Engineering a nanobody against an Arthrobacter ABM domain-containing protein

A glutamine near the end of a helix marks the site considered here on the target, an ABM domain-containing protein from Arthrobacter. Its amide can both donate and accept hydrogen bonds, and it lies beside a cluster of leucines and a strand whose backbone is available for pairing. Every structure and outcome below comes from computational prediction, with no binding measured.

Target sequence: MRSSCWSDVPLPRKKPKLILEHATLTIRPDGHEAFLAAFPQIRAHLVASRGCRSVDLYPSVDREDVYLLRVAWDTLEDHTEVFPGSEHGRAVLAELQDHVQSLDIVHFGGVPVSTSA

Starting nanobody sequence: EVQLVESGGGVVQPGGSLRLSCAASGFTLSNYNMYWYRQAAGIERELIASIYVNGKAFYVDSVKGRFTISRDNSENTMYLQMNSLRAEDTGLYYCAKVKGYGSFNFDEPYGDPDVWGQGTLVTVSS

Predicted starting complex, target first:
């Protein structure tokens, strides 16, 4: 990515905070190879989506059929309003249905809770 | 402007058939999971059928074998063919669009509807 795209407009004094999507994916029985083969296409759609900053996939160490998909968004609305109606969001949903039995999504703020004074 | 409009409800004898339509505007219907619900008087809405983006359909046991969900992408319309109708099928029938984000189970109906139609009334009486 070219850094000039991010600095063409003066940034606000306080930078926008990211929203973290945590999607726990339960993979269909015997579907792991097919899911992992499809994931580059899923990732490509996510990274092309408005407001998407990063996409990471982690296998569970406790459950062989589970992955965590973490997506950082500029705003909650980029994920919950814009993405589902976009070409990219529809493509991701269609791919997930073929490989994933279920997913559970929680959104978090991007600012850690501090305990230091 | 996202809308759903149901039609095709009416009065029919037990054992008869009706075909309900759910016309979508403001979005492409086949890009979302879509649900049919029914609501009898004094009872909570119950999910009865769904069609997923990949075309797979799900039915609750009480309608399985009698009802068929389908869609016509060229008309942007979903249908519910209801055969062998019974008195307990009487109610207000709604179609609903499911959110394209949120938690899902792709093997059984699960997920949050975000757009509803107004409903179409089906009365099965002798």

Residues are numbered sequentially along each chain, without an antibody numbering scheme. In the starting model, the target's glutamine, Q97, hydrogen bonds to N33 in the binder's first antigen-binding loop, CDR1. Binder V53 in CDR2 rests against target L93, while CDR3 runs along the target strand from Q101 to I105. Each trial makes one mutation in the binder and is compared with the baseline, the best design so far.

1. F104I, in CDR3, scores below the starting design. The original phenylalanine lies against target L93 and L103, and its backbone hydrogen bonds to that of L103. With isoleucine, the model finds no reliable placement for the binder. Isoleucine is also hydrophobic, but it branches close to the main chain, a shape that may interfere with the backbone pairing. The starting design remains the baseline.

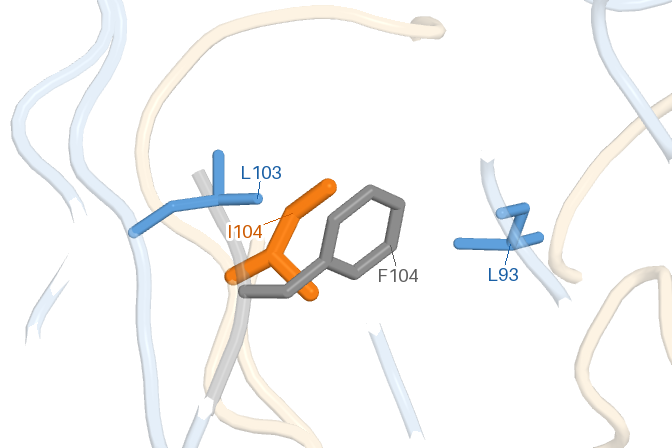
F104I is shown with the old side chain in gray, the new one in orange, and target L93 and L103 in blue. These views use one predicted model apiece and draw its polar contacts as dashes; the discussion ignores those that don't recur across predictions.

2. N105F, at the next CDR3 position, is predicted to destabilize the complex. Asparagine sits against S102 of the target strand, whereas the phenylalanine variant has no dependable binding pose. A small polar neighbor such as serine probably offers an aromatic ring little useful surface. N105 is retained.

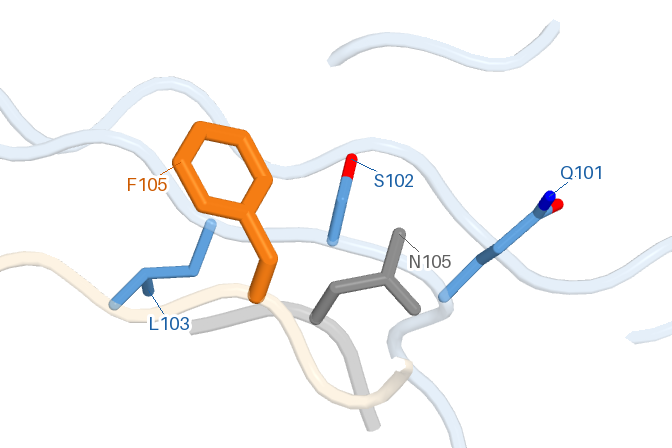
N105F is shown beside target Q101, S102 and L103.

3. N33D, in CDR1, is predicted to stabilize the complex greatly. Asparagine and aspartate are nearly identical in shape, and both hydrogen bond to target Q97, but the charged carboxylate may be the better acceptor for the glutamine amide. The effect also reaches CDR2, where binder N54 now lies against target Q97 and hydrogen bonds to target D98. In CDR3, binder Y101 loses contact with target H79, and binder F104 with target L93. The richer polar network at the end of the helix appears to outweigh these losses. N33D is carried forward into the baseline.

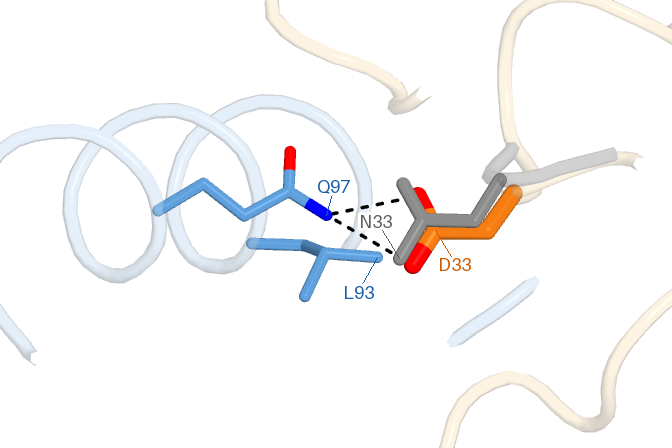
N33D is shown with target L93 and Q97.

4. Y101F removes a hydroxyl from CDR3 and scores below the new baseline. Tyrosine touches target T80, while phenylalanine settles among target F83, L93 and L96. That hydrophobic setting should suit the ring, but binder N31, V53 and F106 lose their respective contacts with target R90, A94 and L93. The local gain may therefore come at the expense of the fit across the loops. The baseline keeps Y101.

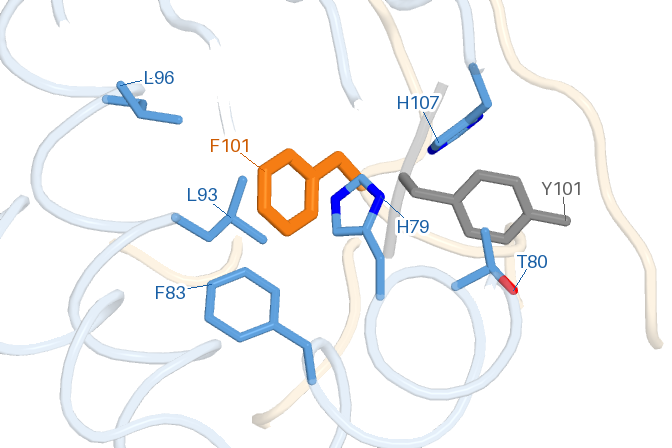
Y101F is shown among target residues including T80, F83, L93 and L96.

5. With F106S, also in CDR3, the design scores far below the baseline. Phenylalanine nestles among target L93, L96, Q97, V100, Q101 and L103, where helix meets strand, and forms a backbone hydrogen bond with Q101. The serine variant cannot be placed with confidence. Serine is probably too small and polar to fill this largely hydrophobic space, and the mutation is dropped.

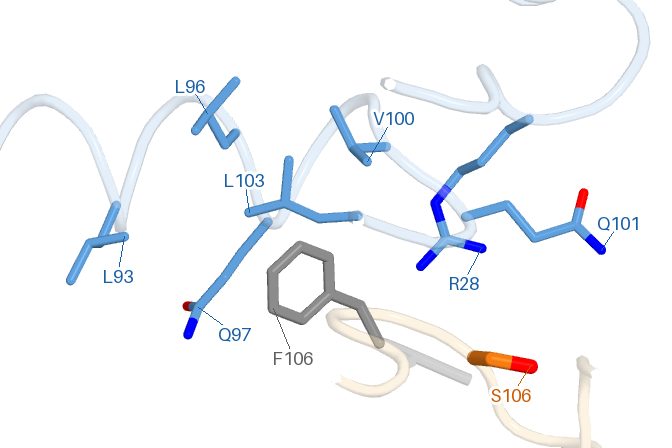
F106S is shown with target residues including L93, L96, Q97, V100 and L103.

6. F104L is predicted to destabilize the complex severely. In the current baseline, this CDR3 phenylalanine contacts only target L103, through packing and a backbone hydrogen bond. Leucine leaves the binding pose uncertain, as isoleucine did in the starting design. Together, these results suggest that hydrophobicity alone does not satisfy this position. The baseline is unchanged.

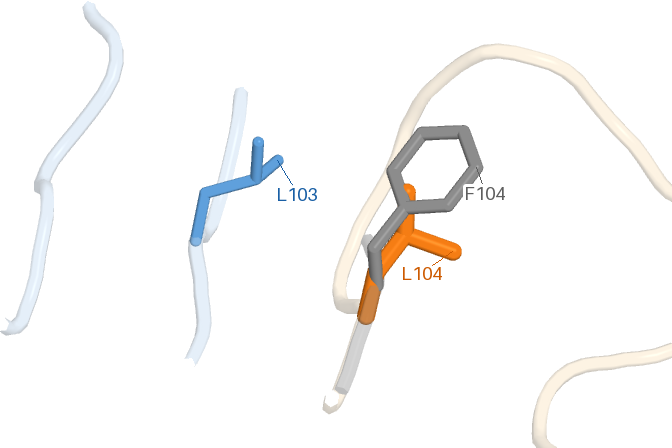
F104L is shown next to target L103.

7. F106N scores far below the baseline. The ring that bridges the target's helix and strand gives way to a short amide, and no convincing arrangement of the two proteins emerges. Asparagine is larger than serine, but it needs hydrogen bond partners that the side chains of target L96, V100 and L103 cannot supply. This supports the inference that the pocket favors nonpolar bulk, and F106 stays.

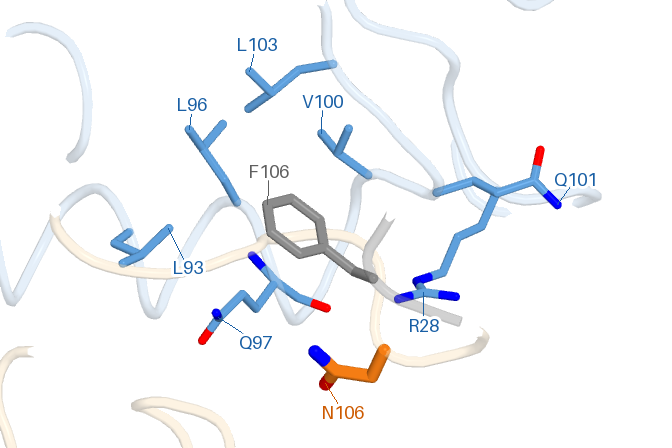
F106N is laid onto the earlier design's pose, with target residues including L96, Q97, V100 and L103.

8. F106Y adds a hydroxyl to the same ring and is predicted to destabilize the complex sharply. Tyrosine preserves the backbone hydrogen bond with target Q101 and still rests against target Q97, V100 and L103. However, packing against target L93, L96 and Q101 is lost, as is the hydrogen bond from binder N31 to the backbone of target G85. The pocket seems to have little tolerance for extra length or polarity, even on an aromatic ring. Phenylalanine is kept.

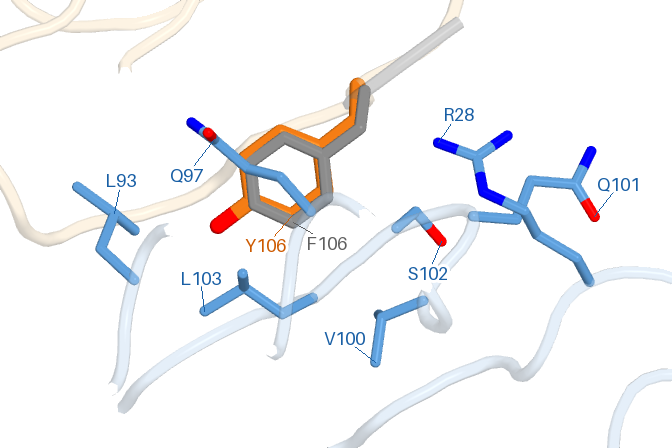
F106Y is shown with target residues including L93, Q97, V100, Q101 and L103.

9. Y101W enlarges a CDR3 aromatic residue, and the design scores below the baseline. In place of tyrosine's contact with target T80, tryptophan spreads across target F83, P84, V92, L93, L96, L103 and I105. Meanwhile, binder N31 loses its hydrogen bond to the backbone of target G85. Accommodating the indole may disturb CDR1, which illustrates why broader contact at one residue need not improve a whole interface. The mutation is set aside.

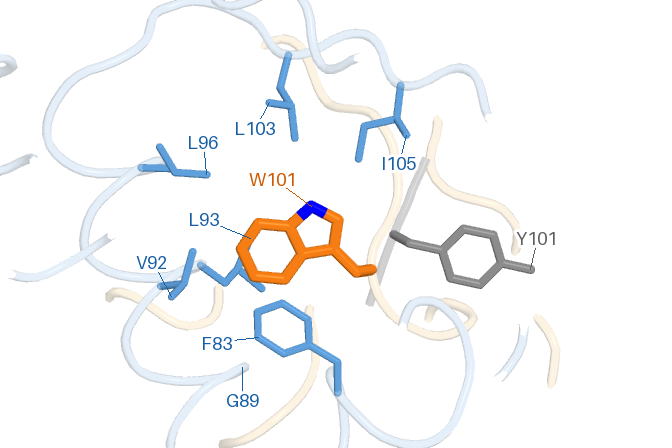
Y101W is shown among target F83, G89, V92, L93, L96, L103 and I105.

10. N54D, in CDR2, is predicted to destabilize the complex greatly. The asparagine lies against target A94 and Q97, hydrogen bonds through its backbone to Q97, and also bonds to target D98. With aspartate, the model no longer settles on a trustworthy pose. The substitution is the same as in trial 3, but here it removes a hydrogen bond donor and puts a negative charge beside a target carboxylate, where repulsion is likely. N54 remains.

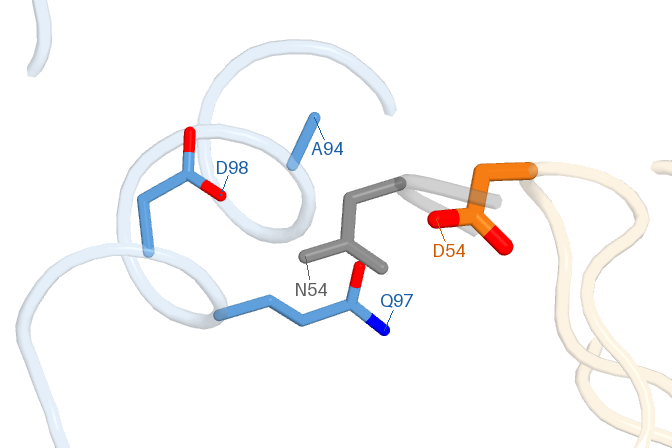
N54D is shown with target A94, Q97 and D98.

11. For Y101N, the design scores far below the baseline. Tyrosine's contact with target T80 disappears, asparagine only grazes target L93, and the binder shifts. The backbones of binder S103 and F104 gain hydrogen bonds to target Q97 and R28, respectively, and F104 regains contact with target L93. In exchange, binder Y52 leaves target Q97, binder S103 loses its bond to target D104, and binder F104 no longer pairs with the backbone of target L103. Tyrosine may thus help hold CDR3 in register with the strand, and it is retained.

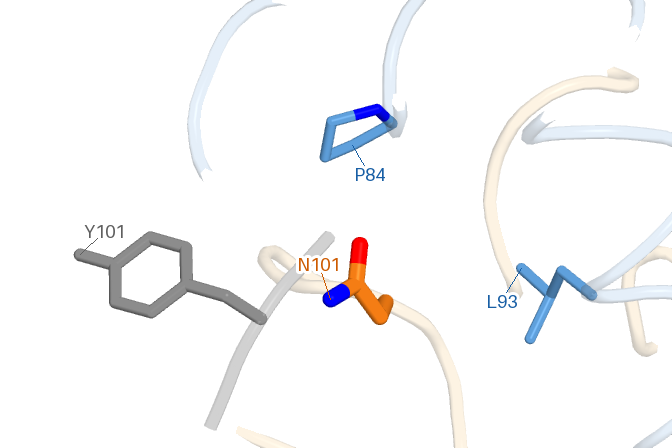
Y101N is shown near target P84 and L93, with the old binder laid onto the new pose.

12. N105G removes a CDR3 side chain and is predicted to destabilize the complex strongly. The baseline asparagine makes only glancing contact with target Q101 and S102, yet the glycine variant has no reliable pose. Such light contacts do not explain so large an effect. Since phenylalanine was also unfavorable here, asparagine may support the shape of the loop itself. The baseline stands.

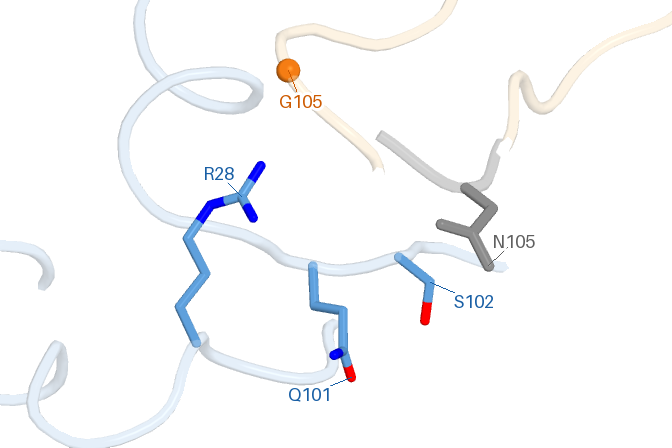
N105G is laid onto the earlier design's pose beside target R28, Q101 and S102.

13. F104G removes the neighboring side chain and scores above the baseline. Glycine gives up the ring's packing against target L103 but keeps the backbone hydrogen bond. Elsewhere, binder Y32 gains contact with target G85, binder S103 hydrogen bonds to the backbone of target I105, and binder Y110 bonds to target Q97, although binder F106 loses contact with target L93. Given the results for isoleucine and leucine, the main chain seems to be what matters here. Branched side chains may hinder its pairing, a flat ring may be tolerated, and glycine may let the loop settle more closely. F104G joins N33D in the baseline.

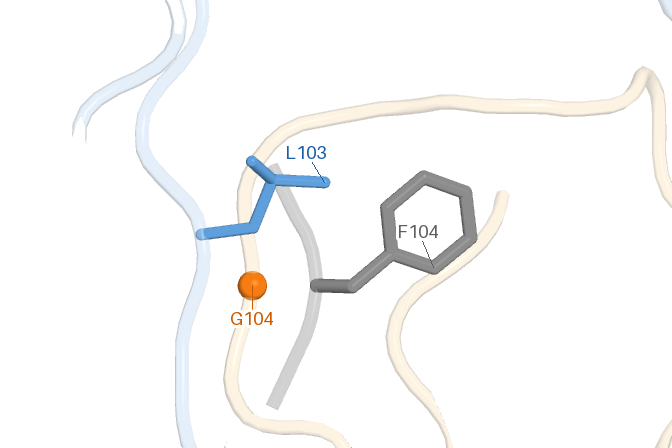
F104G is shown next to target L103.

14. D107P, in CDR3, scores far below this baseline. Aspartate forms a salt bridge with target R28 and a hydrogen bond to target Q101, whereas the proline variant cannot be positioned reliably. Proline's side chain can make neither interaction, and its ring constrains the backbone directly after binder F106. Either effect could contribute, and this trial does not separate them. D107 is kept.

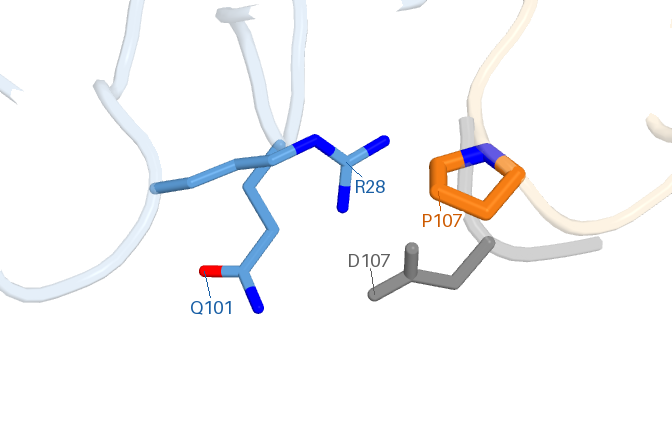
D107P is laid onto the earlier design's pose with target R28 and Q101.

15. Y101K is predicted to destabilize the complex severely. In the baseline containing G104, tyrosine lies against target F83 and L93 and hydrogen bonds to the backbone of target G89. Lysine leaves the binder's placement in doubt, and its flexible, charged side chain is probably a poor match for this hydrophobic patch. Tyrosine stays, its combination of moderate aromatic bulk and a polar tip apparently suiting the position better than any replacement tried.

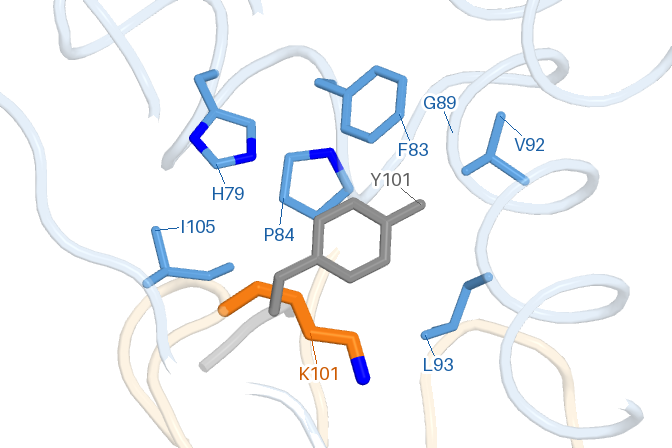
Y101K is shown among target residues including F83, P84, G89, V92 and L93.

16. With N54E in CDR2, the design scores far below the baseline. Asparagine contacts target A94 and Q97 and hydrogen bonds to Q97 and D98, while glutamate yields no credible pose. Like aspartate, it brings a negative charge toward target D98 and lacks a side-chain donor. Similar outcomes for acids of different lengths point to their chemistry as the likelier cause. The mutation is discarded.

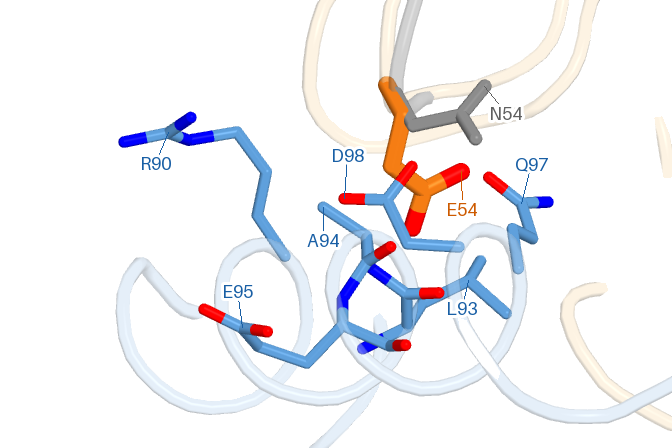
N54E is laid onto the earlier design's pose, with target residues including A94, E95, Q97 and D98.

17. K56Y, also in CDR2, is predicted to destabilize the complex greatly. Neither lysine nor tyrosine makes a persistent contact with the target, so direct contacts do not account for the result. Lysine might offer longer-range attraction to target D98 or influence the shape of CDR2, but both ideas are conjecture. K56 is retained.

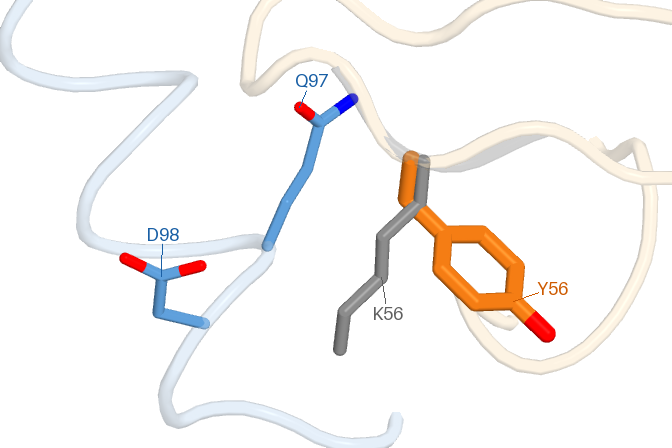
K56Y is shown with target Q97 and D98.

The best design overall is N33D+F104G. It scores far above the starting nanobody, and its interface is predicted with confidence.

Final nanobody sequence: EVQLVESGGGVVQPGGSLRLSCAASGFTLSNYDMYWYRQAAGIERELIASIYVNGKAFYVDSVKGRFTISRDNSENTMYLQMNSLRAEDTGLYYCAKVKGYGSGNFDEPYGDPDVWGQGTLVTVSS

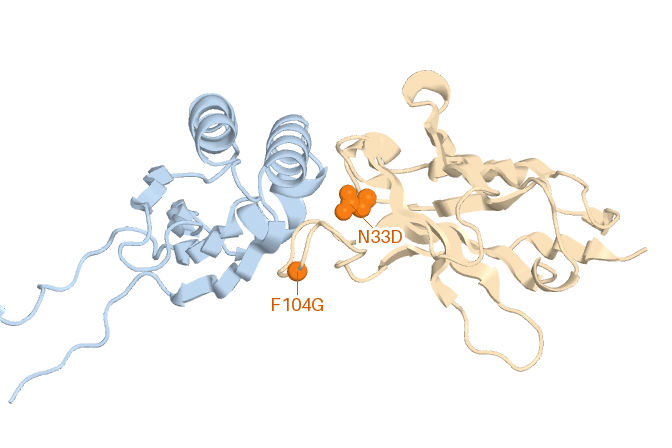
The whole final complex is shown with the target in pale blue, the binder in pale orange, and the mutated positions of N33D+F104G as orange spheres.

The predictions favor a binder that surrounds target Q97 with hydrogen bond partners: an aspartate at binder position 33, Y110, and the backbone of V53 and N54. Binder position 54 is best left a neutral amide that can bond to target D98, with acidic residues avoided. Farther along the target surface, binder N31 and Y32 bond to the backbone of target G85. Binder K56 is preferred to tyrosine despite having no steady partner.

In CDR3, the predictions favor backbone pairing with target L103 and Q101 through binder positions 104 and 106. Position 104 does best with glycine and poorly with isoleucine or leucine. Position 106 calls for phenylalanine against target L96, V100 and L103, and disfavors small polar residues and even tyrosine. The binder supports this arrangement with tyrosine at 101 against target F83 and L93, serine at 103 bonding to target D104 and I105, asparagine at 105, and aspartate at 107 opposite target R28. Changes to avoid are those that sacrifice this salt bridge, disturb the strand pairing, or add hydrophobic contact at the expense of the surrounding hydrogen bonds.